Side-chain substitutions in a minibinder against a cupin

Target, a cupin from Pseudomonadota (possibly one domain of the protein): MSAADSPTLKTPADYAAYRISPGDSNRLVIVHDELGDGVPFITCVEIYDVGGRTPPNSHRQAWEQFFVLAGEGMAICGEHRLELRPGGCLLVPPGTEHVVENTGATRLYTLTTMVPDEDFGRLIRSGAPVELDEQDLAILAGLRVPQAIS

Starting binder, 94 residues: RSLREEIDELERIAQRQDLDELRRVLRRVDREVRRSIERGDRGKDPEISAHIHYALRSLIYQLEQGPLSPDQVQRQIDYLYELAREQERRERER

In silico complex, binder last:
Amino acid sequence: MSAADSPTLKTPADYAAYRISPGDSNRLVIVHDELGDGVPFITCVEIYDVGGRTPPNSHRQAWEQFFVLAGEGMAICGEHRLELRPGGCLLVPPGTEHVVENTGATRLYTLTTMVPDEDFGRLIRSGAPVELDEQDLAILAGLRVPQAIS
Amino acid sequence: RSLREEIDELERIAQRQDLDELRRVLRRVDREVRRSIERGDRGKDPEISAHIHYALRSLIYQLEQGPLSPDQVQRQIDYLYELAREQERRERER
Repeated sequence: MSAADSPTLKTPADYAAYRISPGDSNRLVIVHDELGDGVPFITCVEIYDVGGRTPPNSHRQAWEQFFVLAGEGMAICGEHRLELRPGGCLLVPPGTEHVVENTGATRLYTLTTMVPDEDFGRLIRSGAPVELDEQDLAILAGLRVPQAIS
Repeated sequence: RSLREEIDELERIAQRQDLDELRRVLRRVDREVRRSIERGDRGKDPEISAHIHYALRSLIYQLEQGPLSPDQVQRQIDYLYELAREQERRERER
């Protein structure tokens, strides 16, 4: 695929979101990927409802990065248990099996990138299209501002 | 055939390291679970069925990218057993 000819900008209104299985608690929001944009990586937002988790998974060639936008979780990578909190960034090397679980009381949002793409966008798009709700859009737009209580 | 019996078959195939047969049986089980979800089988908790289906699709995807080690496959099968046990538990407690 050809490289992009000019810069592009997407906003949350441009994103497509899916559940890999209809009725699953997890939603995946494609931002950029090889299939849609001709880039050698995929970036998506993963949204985990409370108690949501991924199947155990690994990627043959891809480095996978999870930047936590909101919420709290746990990554289980072999014997390692790594706490996920906003601003934290998990890096998973190729071949490393991992599970990500929402262990908090609110939705967990991660900005997830794989390099290379490994056709993960095709798996996501094979699922059921879903709409993002007002909470999702607020998180993605950064409209939430911490309030000083005391 | 029950989901547990299908997982037992997948485990036997995985232990034999017959990846071609594993892929074939996985695709069959995936279709069966997808059809069960689409028809809305009332004896099944739809949330658990969706988790099972997601796990099957994830494993199929991983195998499409290349072979997995026997231990990697076994851990995926262990997760499917975990989900199947939870489905059975919810059916008993209705």

The site consists mostly of target loops, spanning I20 to S25, D49 to R60, G95 to E97 and E118 to D119, beside a helix bearing F120, L123 and S126. The binder faces it with helices 3 and 4. All structures and outcomes here come from computation, not experiment. Each variant is compared with the template, the best design so far, which is initially the starting binder.

1. Problem: What do A50F and Y61F, both in helix 3, do together? Solution: They are predicted to be strongly deleterious. F50 packs against target P22 in place of D24, and binder H51 loses its hydrogen bond to D24. F61 still meets target F120 and L123 but lacks the hydroxyl that bonded to the E118 backbone. Either substitution could be responsible.

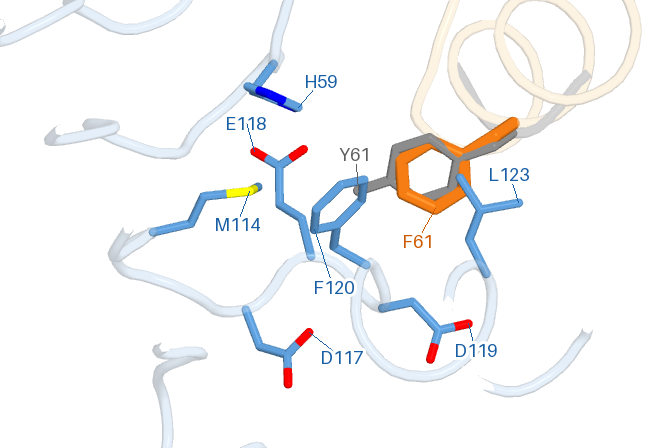
Y61F near target E118, F120 and L123, with the old side chain gray, the new one orange and target residues blue. Throughout, dashed lines are the polar contacts of just the one model drawn; the discussion ignores those that don't recur across predictions.

2. Problem: How does A50Y in helix 3 fare with R75A in helix 4? Solution: The variant ranks far lower. No reliable bound arrangement emerges, so its contacts are unknown. Tyrosine may crowd the target's G23 and D24, where A50 sat, while alanine cannot replace the salt bridge from binder R75 to target E97.

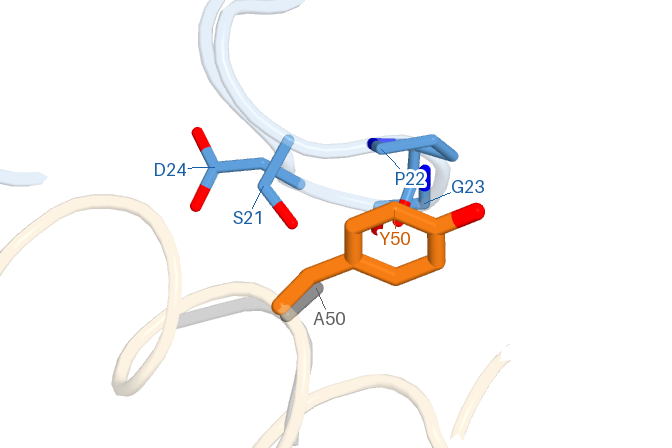
A50Y, laid onto the template's pose, beside target S21 through D24.

3. Problem: What follows from Y61F and Q65E in helix 3? Solution: Affinity is expected to fall sharply. F61 gives up the hydrogen bond to target E118 and the packing on F120, lying against R122 and L123 instead. Q65 only grazed the target. E65 bonds through its backbone to target R60 but brings a negative charge near E118 and D119, which probably repel it.

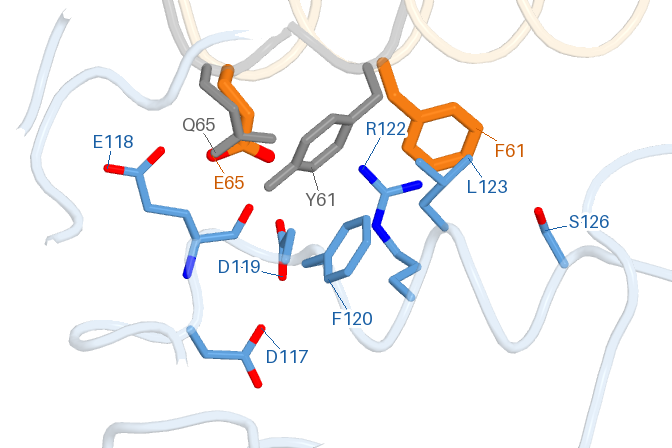
Y61F and Q65E with target E118, D119, F120, R122 and L123.

4. Problem: What if A50Y is paired with Y79F in helix 4? Solution: This is predicted to impair binding severely. F79 keeps the tyrosine's packing on target R53, P55 and P56. Y50, like F50, trades target D24 for P22, and binder H51 again loses its bond to D24. That repetition suggests a ring at 50 disturbs the fit, though Y79F may contribute.

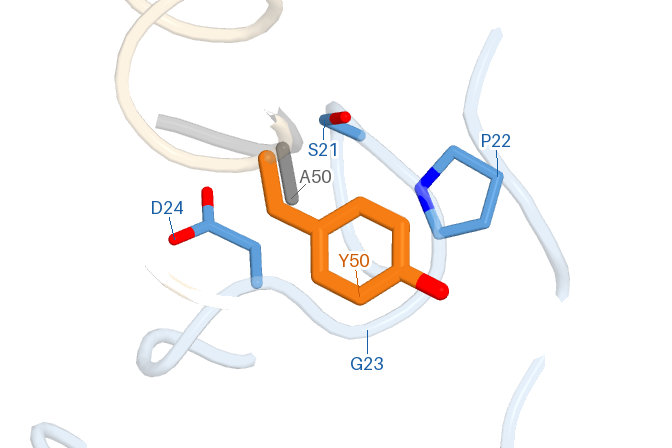
A50Y beside target S21, P22, G23 and D24.

5. Problem: How do E47R and A50G in helix 3 compare with the template? Solution: They are predicted to be beneficial. E47 had no lasting contact, whereas R47 forms a salt bridge with target D49 and a hydrogen bond to S25. G50 only brushes the target's S21 to D24 loop, and binder H51 now packs on D24 and S25, bonding to the latter. Charge pairing, extra room or both may help. This variant becomes the template.

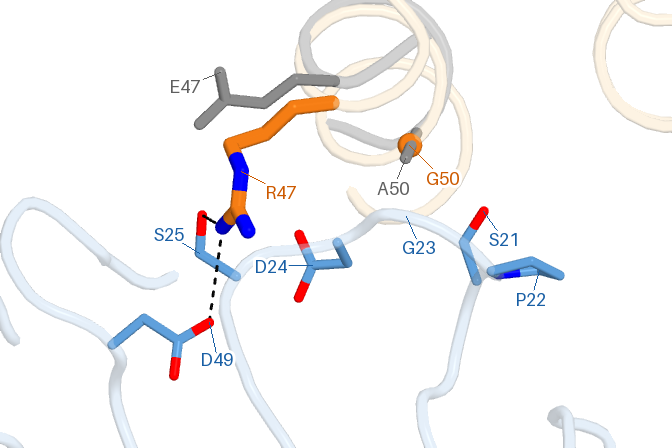
A50G and E47R with target S21 through S25 and D49.

6. Problem: What is the effect of P46F and R57L in helix 3? Solution: The pair ranks much worse. F46 rests on target G23, which proline scarcely reached. L57 packs on target I20 and L123 but cannot make the arginine's hydrogen bond to S126, and binder H51 loses its hold on D24 and S25. Added hydrophobic contact apparently fails to offset these losses.

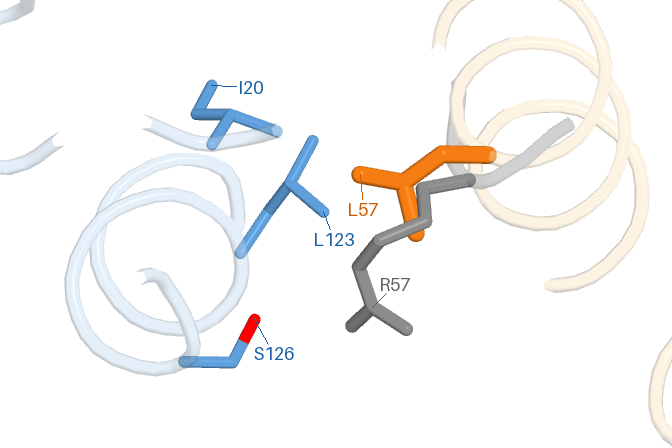
R57L among target I20, L123 and S126.

7. Problem: What happens with A55I in helix 3 and Y79F in helix 4? Solution: A large drop in affinity is expected. I55 packs on target P55 as alanine did, but F79 no longer does, and binder H51 leaves target D24 and S25. Since F79 retained P55 in variant 4, the bulkier isoleucine may be holding the surfaces apart.

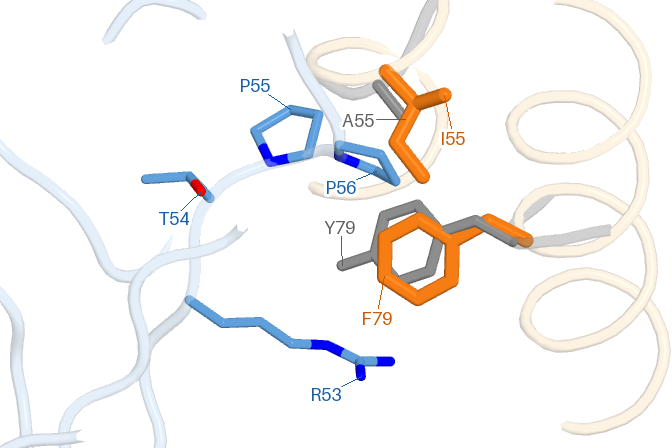
Y79F and A55I beside target R53, P55 and P56.

8. Problem: How does Q62Y in helix 3 fare with G66V in the following loop? Solution: The combination is predicted to be highly deleterious. Q62 hydrogen-bonded to the backbone of target P56 and S58 and packed on N57, while Y62 makes only glancing contact. V66, like glycine, hardly reaches target R60. Losing an amide suited to exposed backbone is a plausible cause, although valine could also strain the binder's loop.

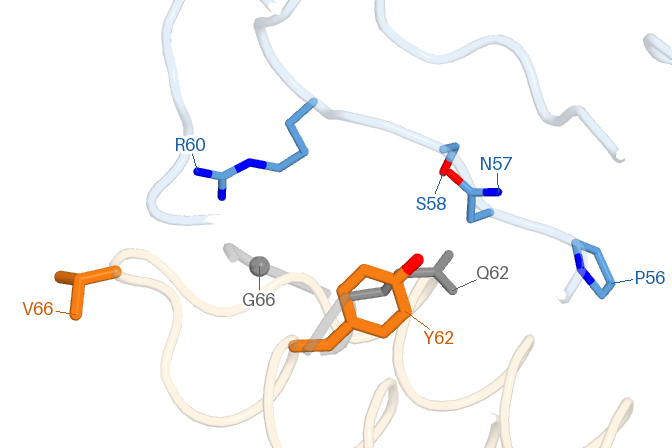
Q62Y and G66V with target P56, N57, S58 and R60.

9. Problem: What do larger rings do, with H51Y in helix 3 and Y79W in helix 4? Solution: The variant ranks lower. Y51 keeps the bond to target S25 and reaches G51 and G52, but stops packing on D24. W79 covers the same target residues as tyrosine. The backbone bond from binder Q65 to target R60 disappears, though these contacts do not clearly explain the result.

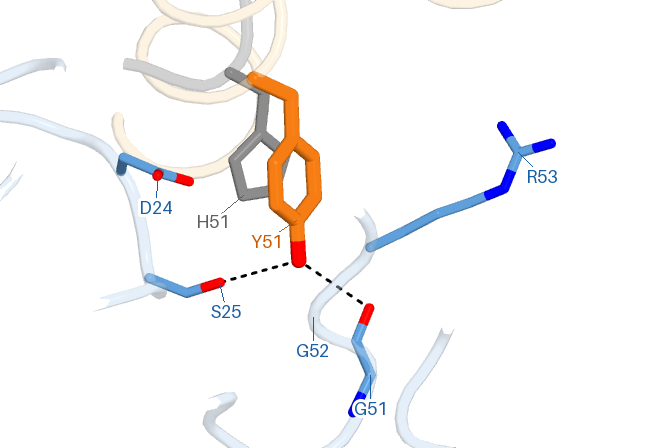
H51Y near target D24, S25, G51 and G52.

10. Problem: What comes of G50E and Q62F in helix 3? Solution: Binding is predicted to be greatly impaired. The model finds no dependable placement for the binder, so any explanation is tentative. Glutamate would add bulk and negative charge near target D24, and phenylalanine cannot reproduce the glutamine's bonds to the target backbone at P56 and S58.

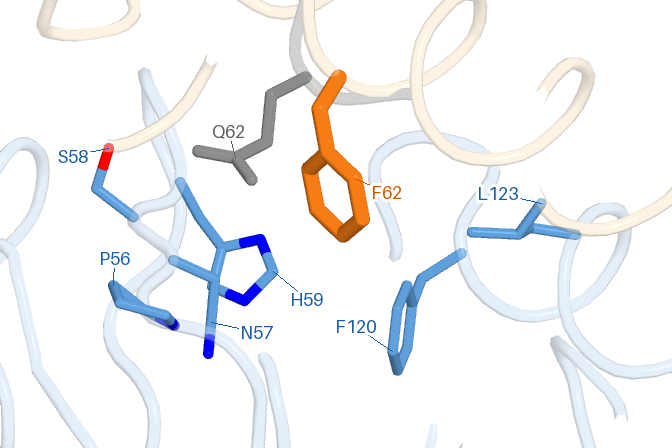
Q62F with target P56, N57 and S58.

11. Problem: How do the polar substitutions A55T in helix 3 and Y79Q in helix 4 perform? Solution: They are expected to reduce affinity. T55 has only marginal contact with target P55, where alanine packed. Q79 keeps target P56 but loses R53 and P55, and binder H51 leaves D24 and S25. The target's proline rings probably prefer nonpolar partners.

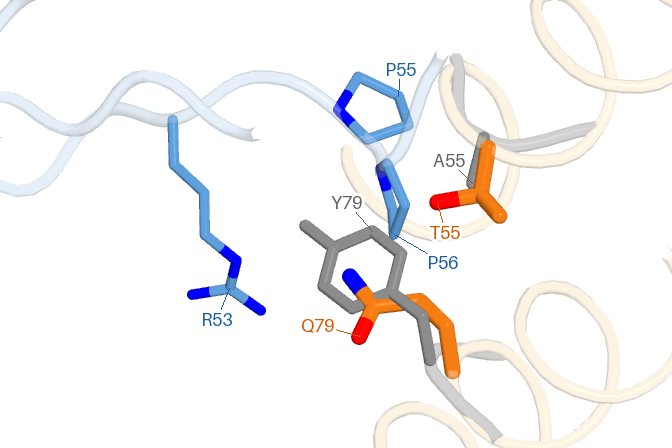
Y79Q and A55T beside target R53, P55 and P56.

12. Problem: What about R47S in helix 3 with P67Y in the loop after it? Solution: The change is predicted to be about neutral, and the template stays. S47 loses the arginine's links to target S25 and D49, and Y67 loses the proline's backbone bond to target R60. Binder H51 shifts, bonding to target D24 and packing on R53 and P55. Either this compensates or the lost links matter little.

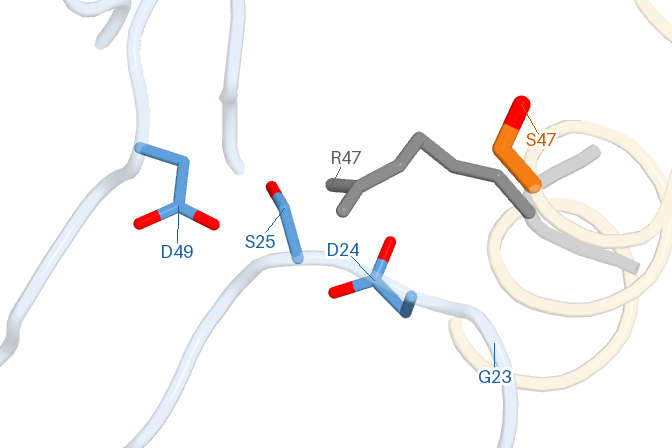
R47S near target G23, D24, S25 and D49.

13. Problem: What results from Q15E in helix 1 and Q76N in helix 4? Solution: The pair is expected to enhance affinity. Binder position 15 has no persistent target contact before or after. The shorter N76 keeps the hydrogen bond to the backbone of target P56 but no longer packs on that residue. It may fit more comfortably, but the contacts do not explain the gain, and E15 could act indirectly. Both substitutions join the template.

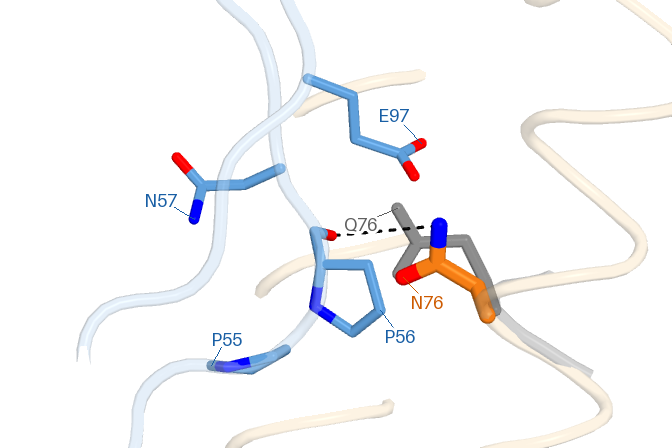
Q76N with target P55, P56, N57 and E97.

14. Problem: How do Y54D in helix 3 and Q72N in helix 4 affect the design? Solution: It ranks worse. Y54 packed across target I20, D24 and P55, whereas D54 offers just a backbone bond to S21. N72 loses the glutamine's hydrogen bond to target S58, and binder R47 detaches from S25 and D49. Both new side chains seem too short for these roles.

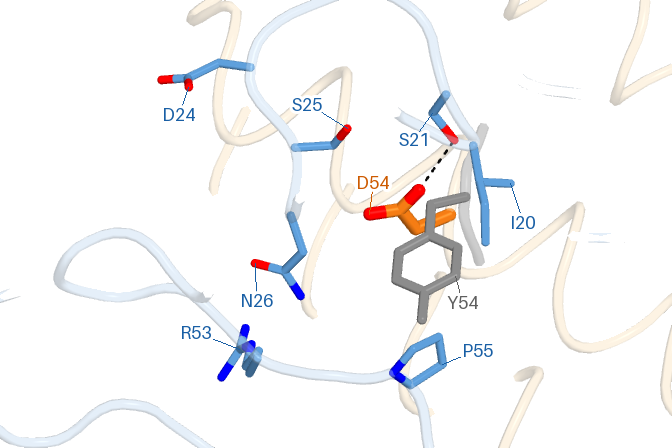
Y54D among target I20, S21, D24 and P55.

15. Problem: What if H51Y in helix 3 accompanies Q72L in helix 4? Solution: This is predicted to be deleterious. Y51 only skims target D24 and S25, where histidine was well seated, and binder R47 loses its partners. L72 packs on target P56 and E97 but cannot hydrogen-bond to S58. As with N72, that missing bond may matter, though neither variant isolates it.

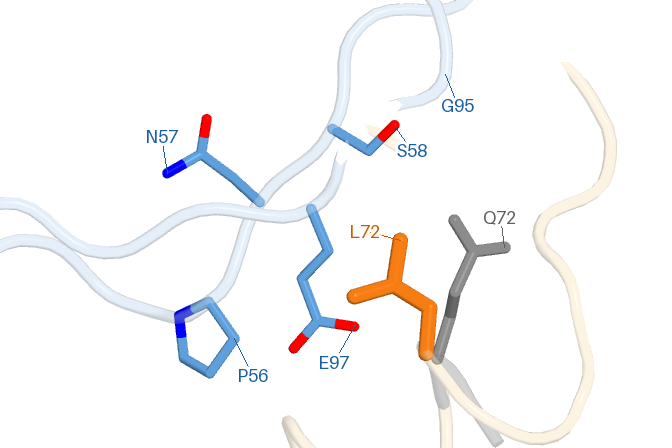
Q72L near target P56, S58 and E97.

16. Problem: How does G50D in helix 3 fare with P67S in the following loop? Solution: The variant ranks lower. Unlike glycine, D50 hydrogen-bonds to target S21 and G23 and packs against D24. However, binder R47 loses target S25 and D49, and S67 packs on target R60 without the earlier backbone bond. Filling the space at 50 may displace neighbouring contacts, making the new bonds a poor exchange.

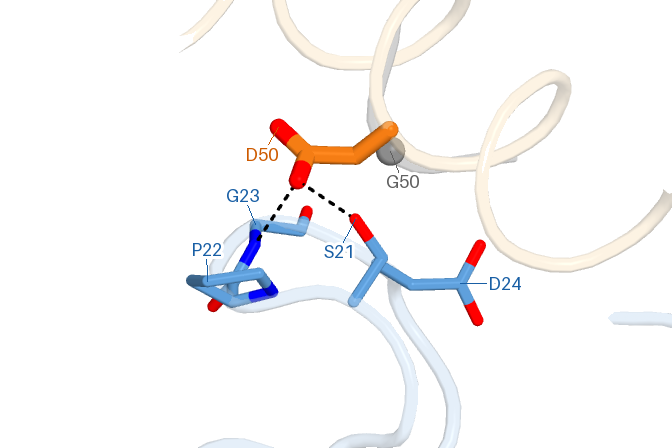
G50D against target S21, P22, G23 and D24.

17. Problem: What do Y61F in helix 3 and N76Y in helix 4 do? Solution: They are predicted to impair binding. F61 retains target F120 and L123 but forfeits the bond to the E118 backbone. Y76 loses the bond to the backbone of target P56 and makes little contact. Binder R47 also lets go of S25 and D49. New backbone bonds from binder Q62 and G66 to target R60 apparently cannot compensate.

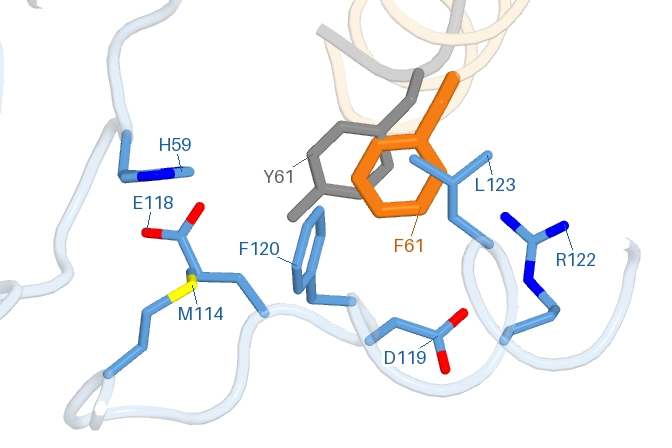
Y61F beside target E118, D119, F120 and L123.

The best design is variant 13, which carries Q15E, E47R, A50G and Q76N. It ranks far higher than the starting binder, and its interface is predicted with confidence.

Final sequence: RSLREEIDELERIAERQDLDELRRVLRRVDREVRRSIERGDRGKDPRISGHIHYALRSLIYQLEQGPLSPDQVQRNIDYLYELAREQERRERER

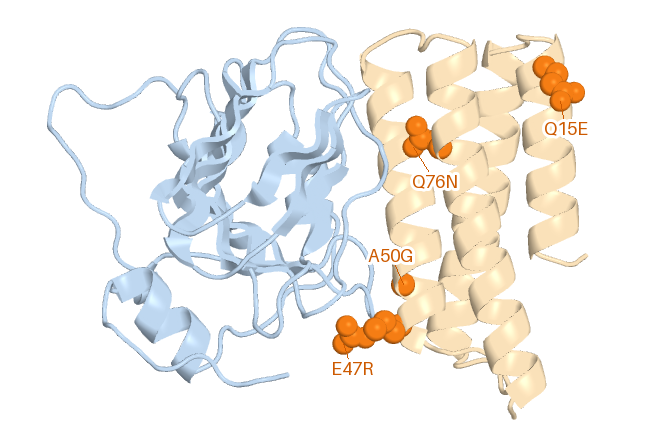
The final complex, with the target pale blue, the binder pale orange and side chains that differ from the start as orange spheres.

What does this target want? Because substitutions came in pairs, preferences at single positions remain inferences. The predictions favor polar side chains that reach the target's loops: binder Q62 for the backbone of P56 and S58, N76 for the P56 backbone, Q72 for S58 and H51 for S25. They favor tyrosine at 61, whose ring packs on target F120 and L123 while its hydroxyl bonds to E118. Binder Y54 and Y79, with a small A55, cover the patch around target P55.

The favored design also has arginine at 57 for target S126, at 75 for E97 and at 47 for D49, although the last appears replaceable. Binder H53 bonds to target S21 and was never varied. Position 50 does best as glycine.

The predictions disfavor large or acidic side chains at binder position 50, branched ones at 55, tyrosine at 51 or 76, aromatic rings at 62, loss of the hydroxyl at 61 and added negative charge near target E118 and D119.